Designing a minibinder against a DUF5301 domain-containing protein

This site on the DUF5301 domain-containing protein from Anaerococcus poses a problem of mixed chemistry. A binder has to cover a greasy helix and a neighbouring stretch of tyrosine-bearing loops while accommodating the charged side chains around them. All structures and effects described here come from computation, with no experimental measurement behind them.

Target sequence: MTKNKKWIMLITIIVGIFLIRNYNLHPRHAKIPKLENIIKITLIDINNGKGVKKITIDKKSDVNKFLDILKKSKKTNEYSVSDLPNKDRYTIVMFKLSEGGKIINSIYEENNSVYFEQAYYGIFKLDYENTEELKKTIDNKGKKQDILVNIDDIFKDDF

Starting binder, 87 residues: SKEAIVAFIEEVIEDLIDDLQKAIDKEKDEENKKFLEERKKIAERAKFFLKTKKENGEEVDLEEIYNVASEIVYLKGQLQMFIERNQ

Backbone model:
């Protein structure tokens, strides 16, 4: 298949899915991993393209509290059109899975609201109370470590 | 099938990465090269997203397919506009 035919087919796929969306395929809730499948949550604060802080939450009760807060988030009308927020400051949220692999999401703040973005799936808003509870969980339960790494390094290995 | 659509999208991403690399190899202006390299990194992360789904044994949702494909078309458009401006 020629490159031009591939691009036409890709656009056709996009249009097809757009039409199906009118048939009620919009996600309603964040896709939160099950607690038993998670070894730990790693948060990486990003500032101007660099990871500057690493926060680890690995106690099961603390992981569960973090997940419960995210489950209360509400779907916005915004689309997640990239893997990472196009912002100078945000937090990578990495779920390390027990069977291997990881899930990478993000959290960012905009207009005094905190948003949880699942790459290419959806953007979810935390209300004020859930935002404060999330911040307390991170501050009180996270093992904090100052770092300085490029984003590419965060995606590479057992980071 | 979703698996066939994902495999097709991965192929299109590879074609885009190759096209971006050819443009980078030809480019002499450092600002233009940086622009192209940033677009290539975005395409590479989209590829990595799809690979990660396979590695996790996760199905790629229709919403995810839509948004990944849309980003790849957008990146293609950015590359095409770049080529037309620099002729």
């Amino acid at each position: 298949m020629t490159k031009n035919k591939k691009w036409i087919m890709l656009i056709t796929i996009i249009v097809g899915i757009f039409l199906i969306r009118n048939y009620n395929l919009h996600p309603r809730h964040a896709k939160i991993p099950k607690l038993e499948n998670i070894i730990k949550i790693t948060l990486i604060d990003i500032n101007n393209g660099k990871g500057v802080k690493k926060i680890t939450i690995d106690k099961k009760s603390d992981v569960n509290k973090f997940l419960d807060i995210l489950k209360k988030s509400k779907k916005t009308n915004e689309y997640s059109v990239s893997d990472l927020p196009n912002k100078d400051r945000y937090t990578i949220v990495m779920f390390k899975l027990s069977e291997g692999g990881k899930i990478i999401n993000s959290i960012y703040e905009e207009n005094n609201s905190v948003y949880f973005e699942q790459a290419y799936y959806g953007i979810f808003k935390l209300d004020y109370e859930n935002t404060e509870e999330l911040k307390k969980t991170i501050d009180n339960k996270g093992k904090k470590q100052d770092i300085l790494v490029n984003i590419d390094d965060i995606f590479k290995d057992d980071f | 099938s979703k698996e066939a659509i994902v495999a097709f999208i991965e192929e299109v991403i590879e074609d885009l990465i190759d096209d971006l690399q050819k443009a980078i190899d030809k480019e002499k202006d450092e600002e233009n090269k940086k622009f192209l390299e940033e677009r290539k990194k975005i395409a590479e992360r989209a590829k990595f997203f799809l690979k990660t789904k396979k590695e996790n044994g996760e199905e790629v949702d229709l919403e995810e397919i839509y948004n990944v494909a849309s980003e790849i078309v957008y990146l293609k458009g950015q590359l095409q506009m770049f080529i037309e401006r620099n002729q």

The binder's first and third helices lie along the target's N-terminal helix, while its second and third meet the loops around target D83 and Y120. Each mutant is compared with the reference, the best design up to that point, which is initially the starting binder.

Mutant 1 swaps E to Q at position 58 and K to M at position 76. It is predicted to bind much more weakly and is dropped. Loop position 58 only grazes the target either way, and M76 lies against target W7 as the lysine did. Binder helix 1 loses contacts with target K3, K6 and W7, but the local changes do not explain why, and neither swap can be blamed alone.

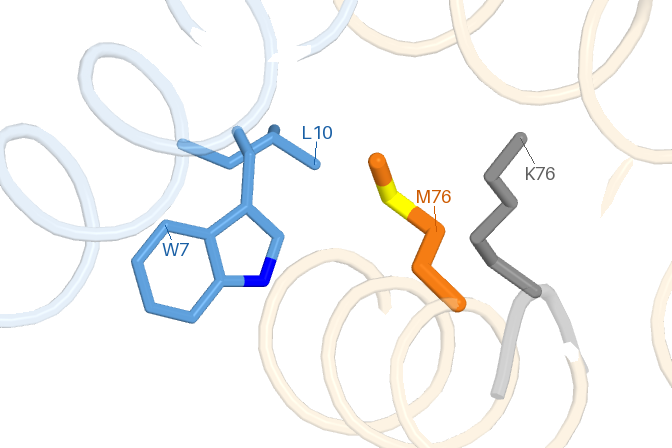
K to M at position 76 beside target W7 and L10, with the old side chain gray, the new one orange and target residues blue. Here and below, any dashes link polar atoms that lie close in one sampled model; some don't hold up in repeat predictions, and the text doesn't count them.

Mutant 2 swaps K to Q at position 53, in helix 2. This is expected to help, and it becomes the reference. The lysine sat close to target K31, whereas the neutral glutamine just brushes it, so relief of charge repulsion is the likely benefit. Binder F48 also gains contacts with target K102 and I104.

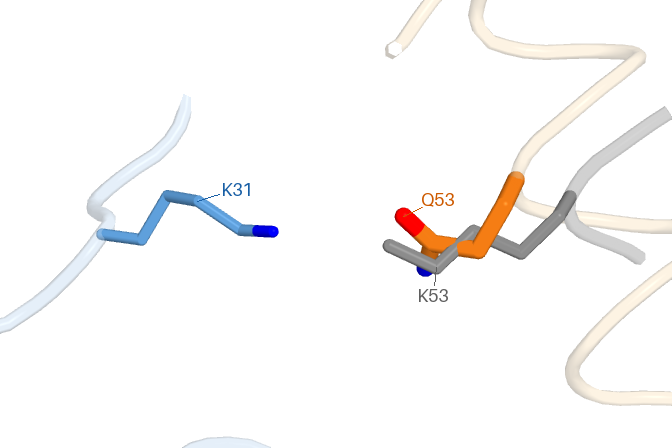
K to Q at position 53, with target K31.

Mutant 3 swaps T to Q at position 52. Tighter binding is predicted, and the swap is carried forward. Threonine hardly reaches target K102, but glutamine hydrogen-bonds to its backbone. The extra length presumably lets helix 2 fasten onto this target strand.

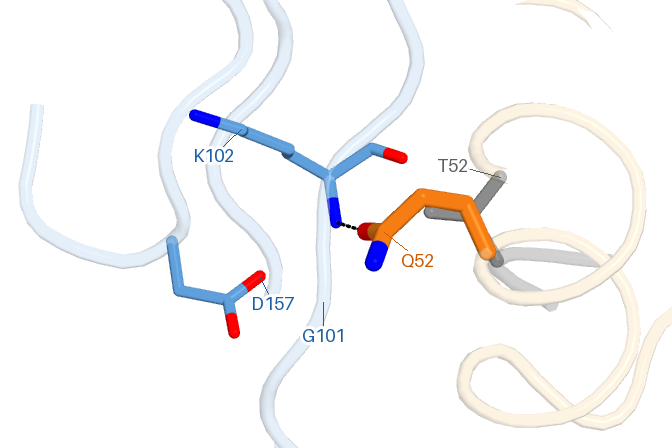
T to Q at position 52, with target G101, K102 and D157.

Mutant 4 combines F to L at position 49 with E to F at position 71. The pair is expected to hurt badly and is discarded. L49 keeps the contacts with target A119 and Y120 and adds D83 and F155. F71 still touches target Y120 but cannot hydrogen-bond to it as the glutamate did, and it loses S82. Binder Q52 and N56 also lose their bonds to the target K102 backbone. Lost polar anchoring may matter, though the two swaps cannot be separated here.

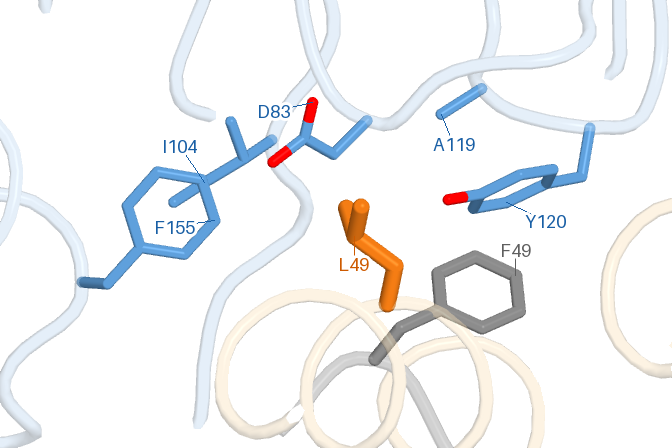
F to L at position 49, with target D83, I104, A119, Y120 and F155.

Mutant 5 swaps N to Q at position 56 and N to L at position 67. Predicted binding is about the same, so the reference stands. The asparagines hydrogen-bonded to the target backbone, N56 at K102 and N67 at S80 and Y120. Instead, Q56 rests against target I103, and L67 among target Y79, Y120 and Y121. New nonpolar contact may roughly repay the lost bonds.

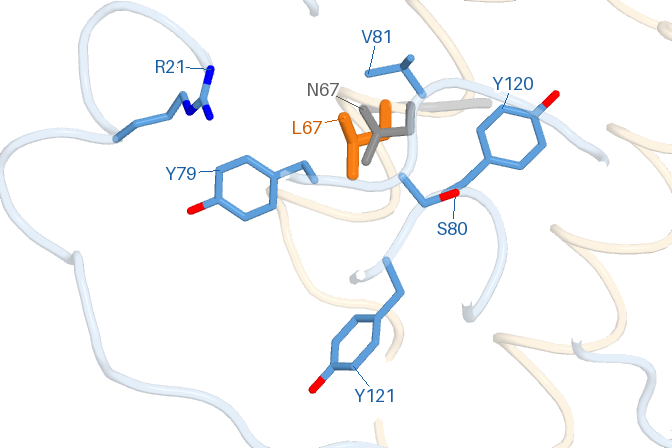
N to L at position 67, with target R21, Y79, S80, V81, Y120 and Y121.

Mutant 6 swaps F to I at position 49. Much weaker binding is predicted, and the swap is rejected. Phenylalanine lay against target A119 and Y120, but the mutant cannot be placed reliably on the target, so its contacts are unknown. Both aliphatic replacements here occur in poor designs, which suggests that the flat aromatic ring matters.

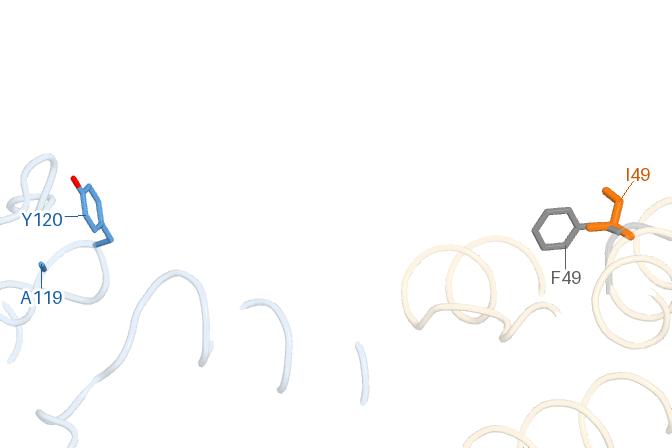
F to I at position 49, with target A119 and Y120.

Mutant 7 swaps L to Y at position 16, in helix 1. It is expected to make little difference and is not kept. Leucine touched target W7, while tyrosine finds no consistent partner on the target. That contact seems dispensable, perhaps because several other binder residues surround W7.

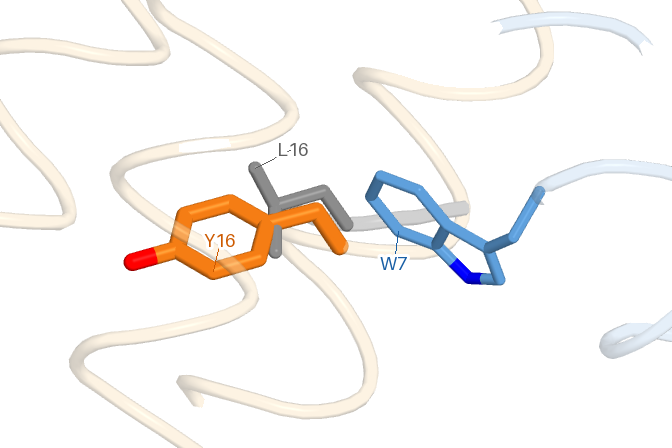
L to Y at position 16, with target W7.

Mutant 8 swaps E to M at position 64 and I to L at position 65, both in helix 3. It is predicted to bind more weakly, and the reference stays. Methionine keeps contact with target Y120 and Y121 but gives up the salt bridge to K31, which binder D61 now engages. L65 only skims target I17, where isoleucine sat snugly. Either loss could be responsible.

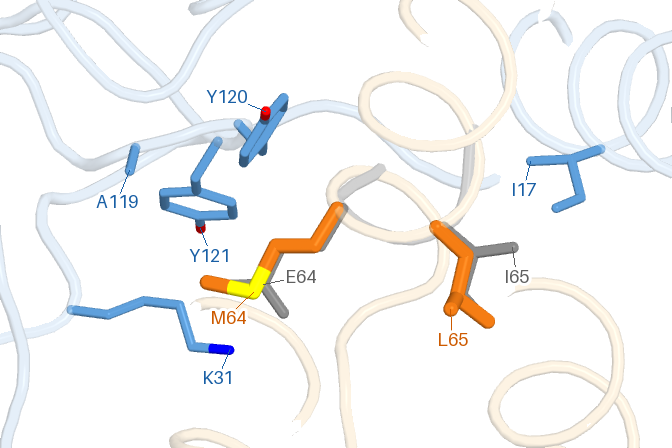
E to M at position 64 and I to L at position 65, with target I17, K31, A119, Y120 and Y121.

Mutant 9 swaps E to V at position 63 and E to H at position 71. Together they are expected to help, and both enter the reference. V63 gives up a salt bridge with target R21 and contact with Y79, keeps Y121, and reaches the nonpolar L25 and P27. Binder D61 takes over the pairing with R21. H71 preserves the hydrogen bond to target Y120 and adds one to the V81 backbone. Unlike the phenylalanine tried there, histidine offers a ring that can also make such bonds. Both changes look sensible, but their shares of the gain are unknown.

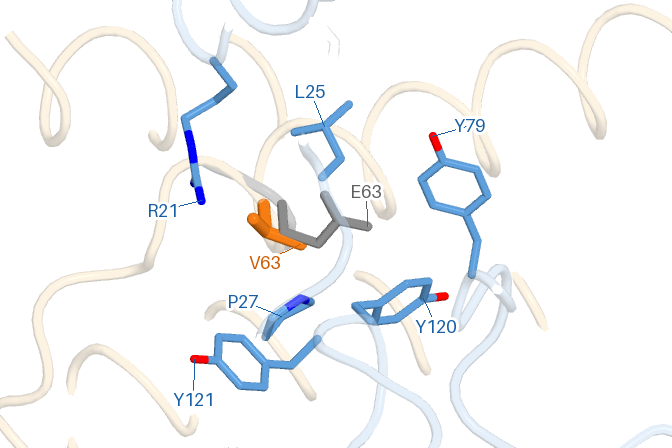
E to V at position 63, with target R21, L25, P27, Y79, Y120 and Y121.

Mutant 10 swaps E to D at position 64. This is expected to hurt severely and is set aside. Aspartate retains both the salt bridge to target K31 and the contact with Y121, so the local contacts do not account for it. Elsewhere, binder N56 lets go of target L97 and K102, and binder D61 loses target R21. Possibly the shorter side chain holds K31 only by shifting the binder.

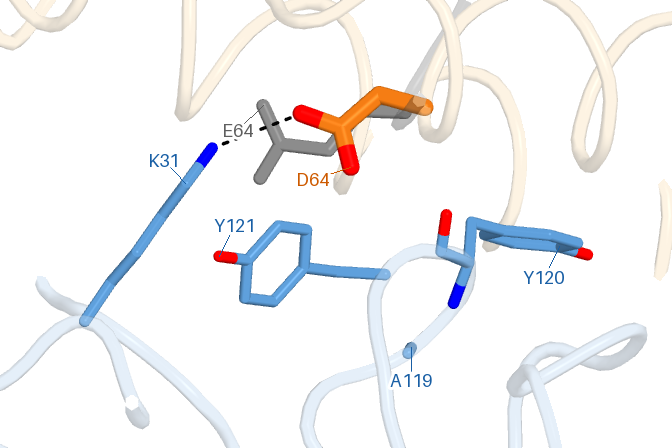
E to D at position 64, with target K31, A119, Y120 and Y121.

Mutant 11 swaps E to K at position 55 and K to H at position 76. Predicted binding is essentially unchanged, and neither is adopted. E55 had no lasting target contact, whereas K55 touches target G101 and forms a salt bridge with D157. H76 stays against target W7. An exposed ion pair at the rim may gain little over hydration by water.

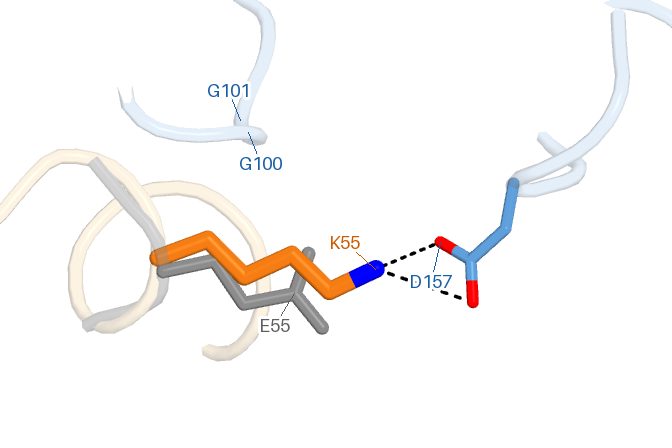
E to K at position 55, with target G100, G101 and D157.

Mutant 12 swaps V to L at position 73 and K to H at position 76. No real change in binding is expected, so the reference holds. L73 keeps target I14 but trades W7 and L10 for I11, while H76 maintains its W7 contact. This looks like an even exchange of hydrophobic partners.

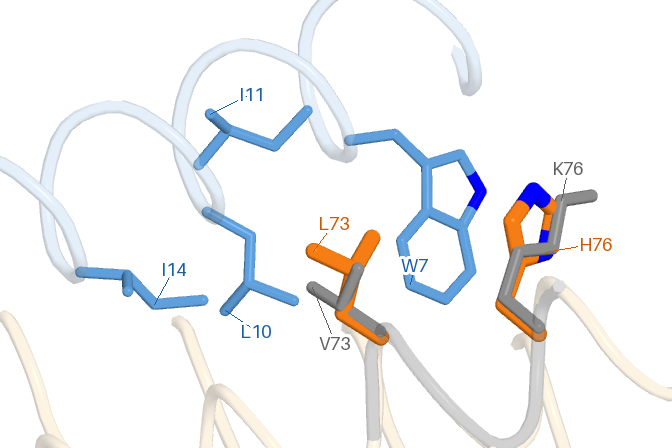
V to L at position 73 and K to H at position 76, with target W7, L10, I11 and I14.

Mutant 13 makes the K to H swap at position 76 alone. It is predicted to bind about as well as the reference and is not retained. Either side chain lies against target W7, and binder V73 picks up target I11. Histidine is thus unlikely to have masked a large effect in the previous two mutants.

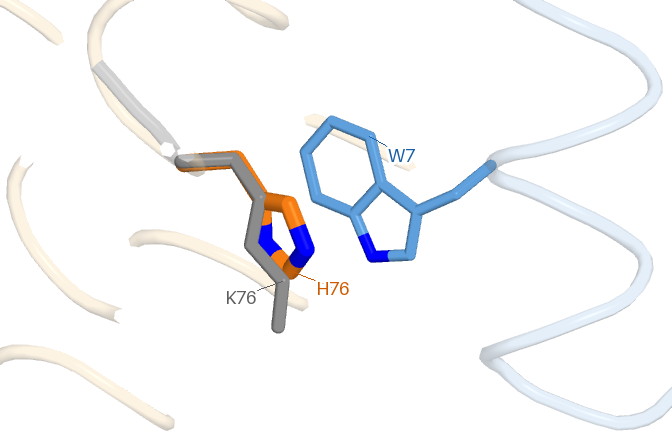
K to H at position 76, with target W7.

Mutant 14 swaps V to A at position 12 and G to V at position 77. The expected effect is neutral, and both are left behind. Alanine only grazes target W7 and L10, where valine made firm contact with W7. Position 77 has no stable target contact with either residue. As at position 16, some contact with W7 appears expendable.

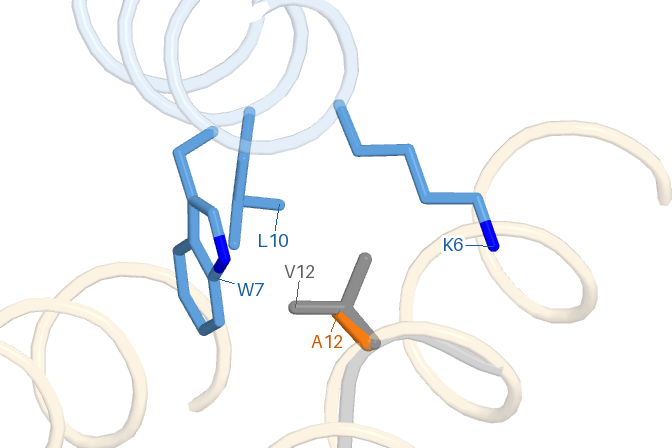
V to A at position 12, with target K6, W7 and L10.

Mutant 15 swaps R to K at position 45, in helix 2. The prediction is weaker binding, so arginine stays. It forms a salt bridge with target D83 and lies against L84 and F155, whereas lysine merely touches D83. Arginine's reach and flat guanidinium group probably serve both roles in a way that charge alone cannot.

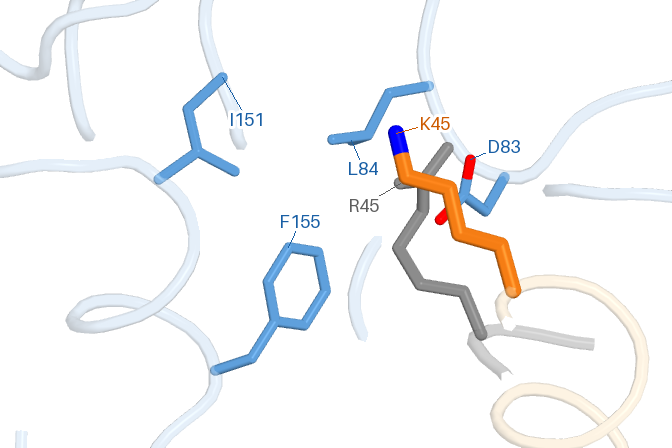
R to K at position 45, with target D83, L84, I151 and F155.

The best design overall is mutant 9, which carries T to Q at position 52, K to Q at position 53, E to V at position 63 and E to H at position 71. Its interface is modelled with confidence, and it is predicted to bind far more tightly than the starting binder.

Final sequence: SKEAIVAFIEEVIEDLIDDLQKAIDKEKDEENKKFLEERKKIAERAKFFLKQQKENGEEVDLVEIYNVASHIVYLKGQLQMFIERNQ

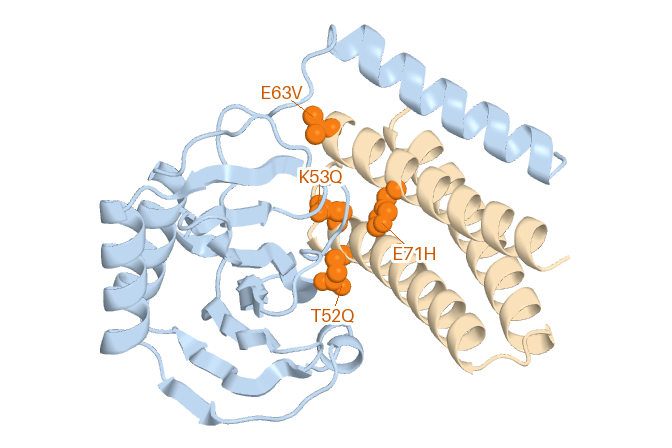
The final complex, with the target pale blue, the binder pale orange and the side chains that differ from the start as orange spheres.

For this target, the predictions favor a hydrophobic face with well-placed polar anchors. Binder F8, I65, Y66, A69 and V73 cover the target's greasy helix, with some latitude at positions 12, 16 and 73. Helix 2 does best with arginine at 45 against target D83 and F155, phenylalanine at 49 against Y120, glutamine at 52 to reach the K102 backbone, and a neutral residue at 53. In helix 3, the favored combination is a small hydrophobe at 63 toward target L25 and P27, a full-length glutamate at 64 for K31, and a hydrogen-bonding ring at 71 for V81 and Y120. The predictions argue against positive charge beside target K31, aliphatic replacements at binder position 49, and assuming that aspartate at 64 or lysine at 45 will serve simply because the charge is the same.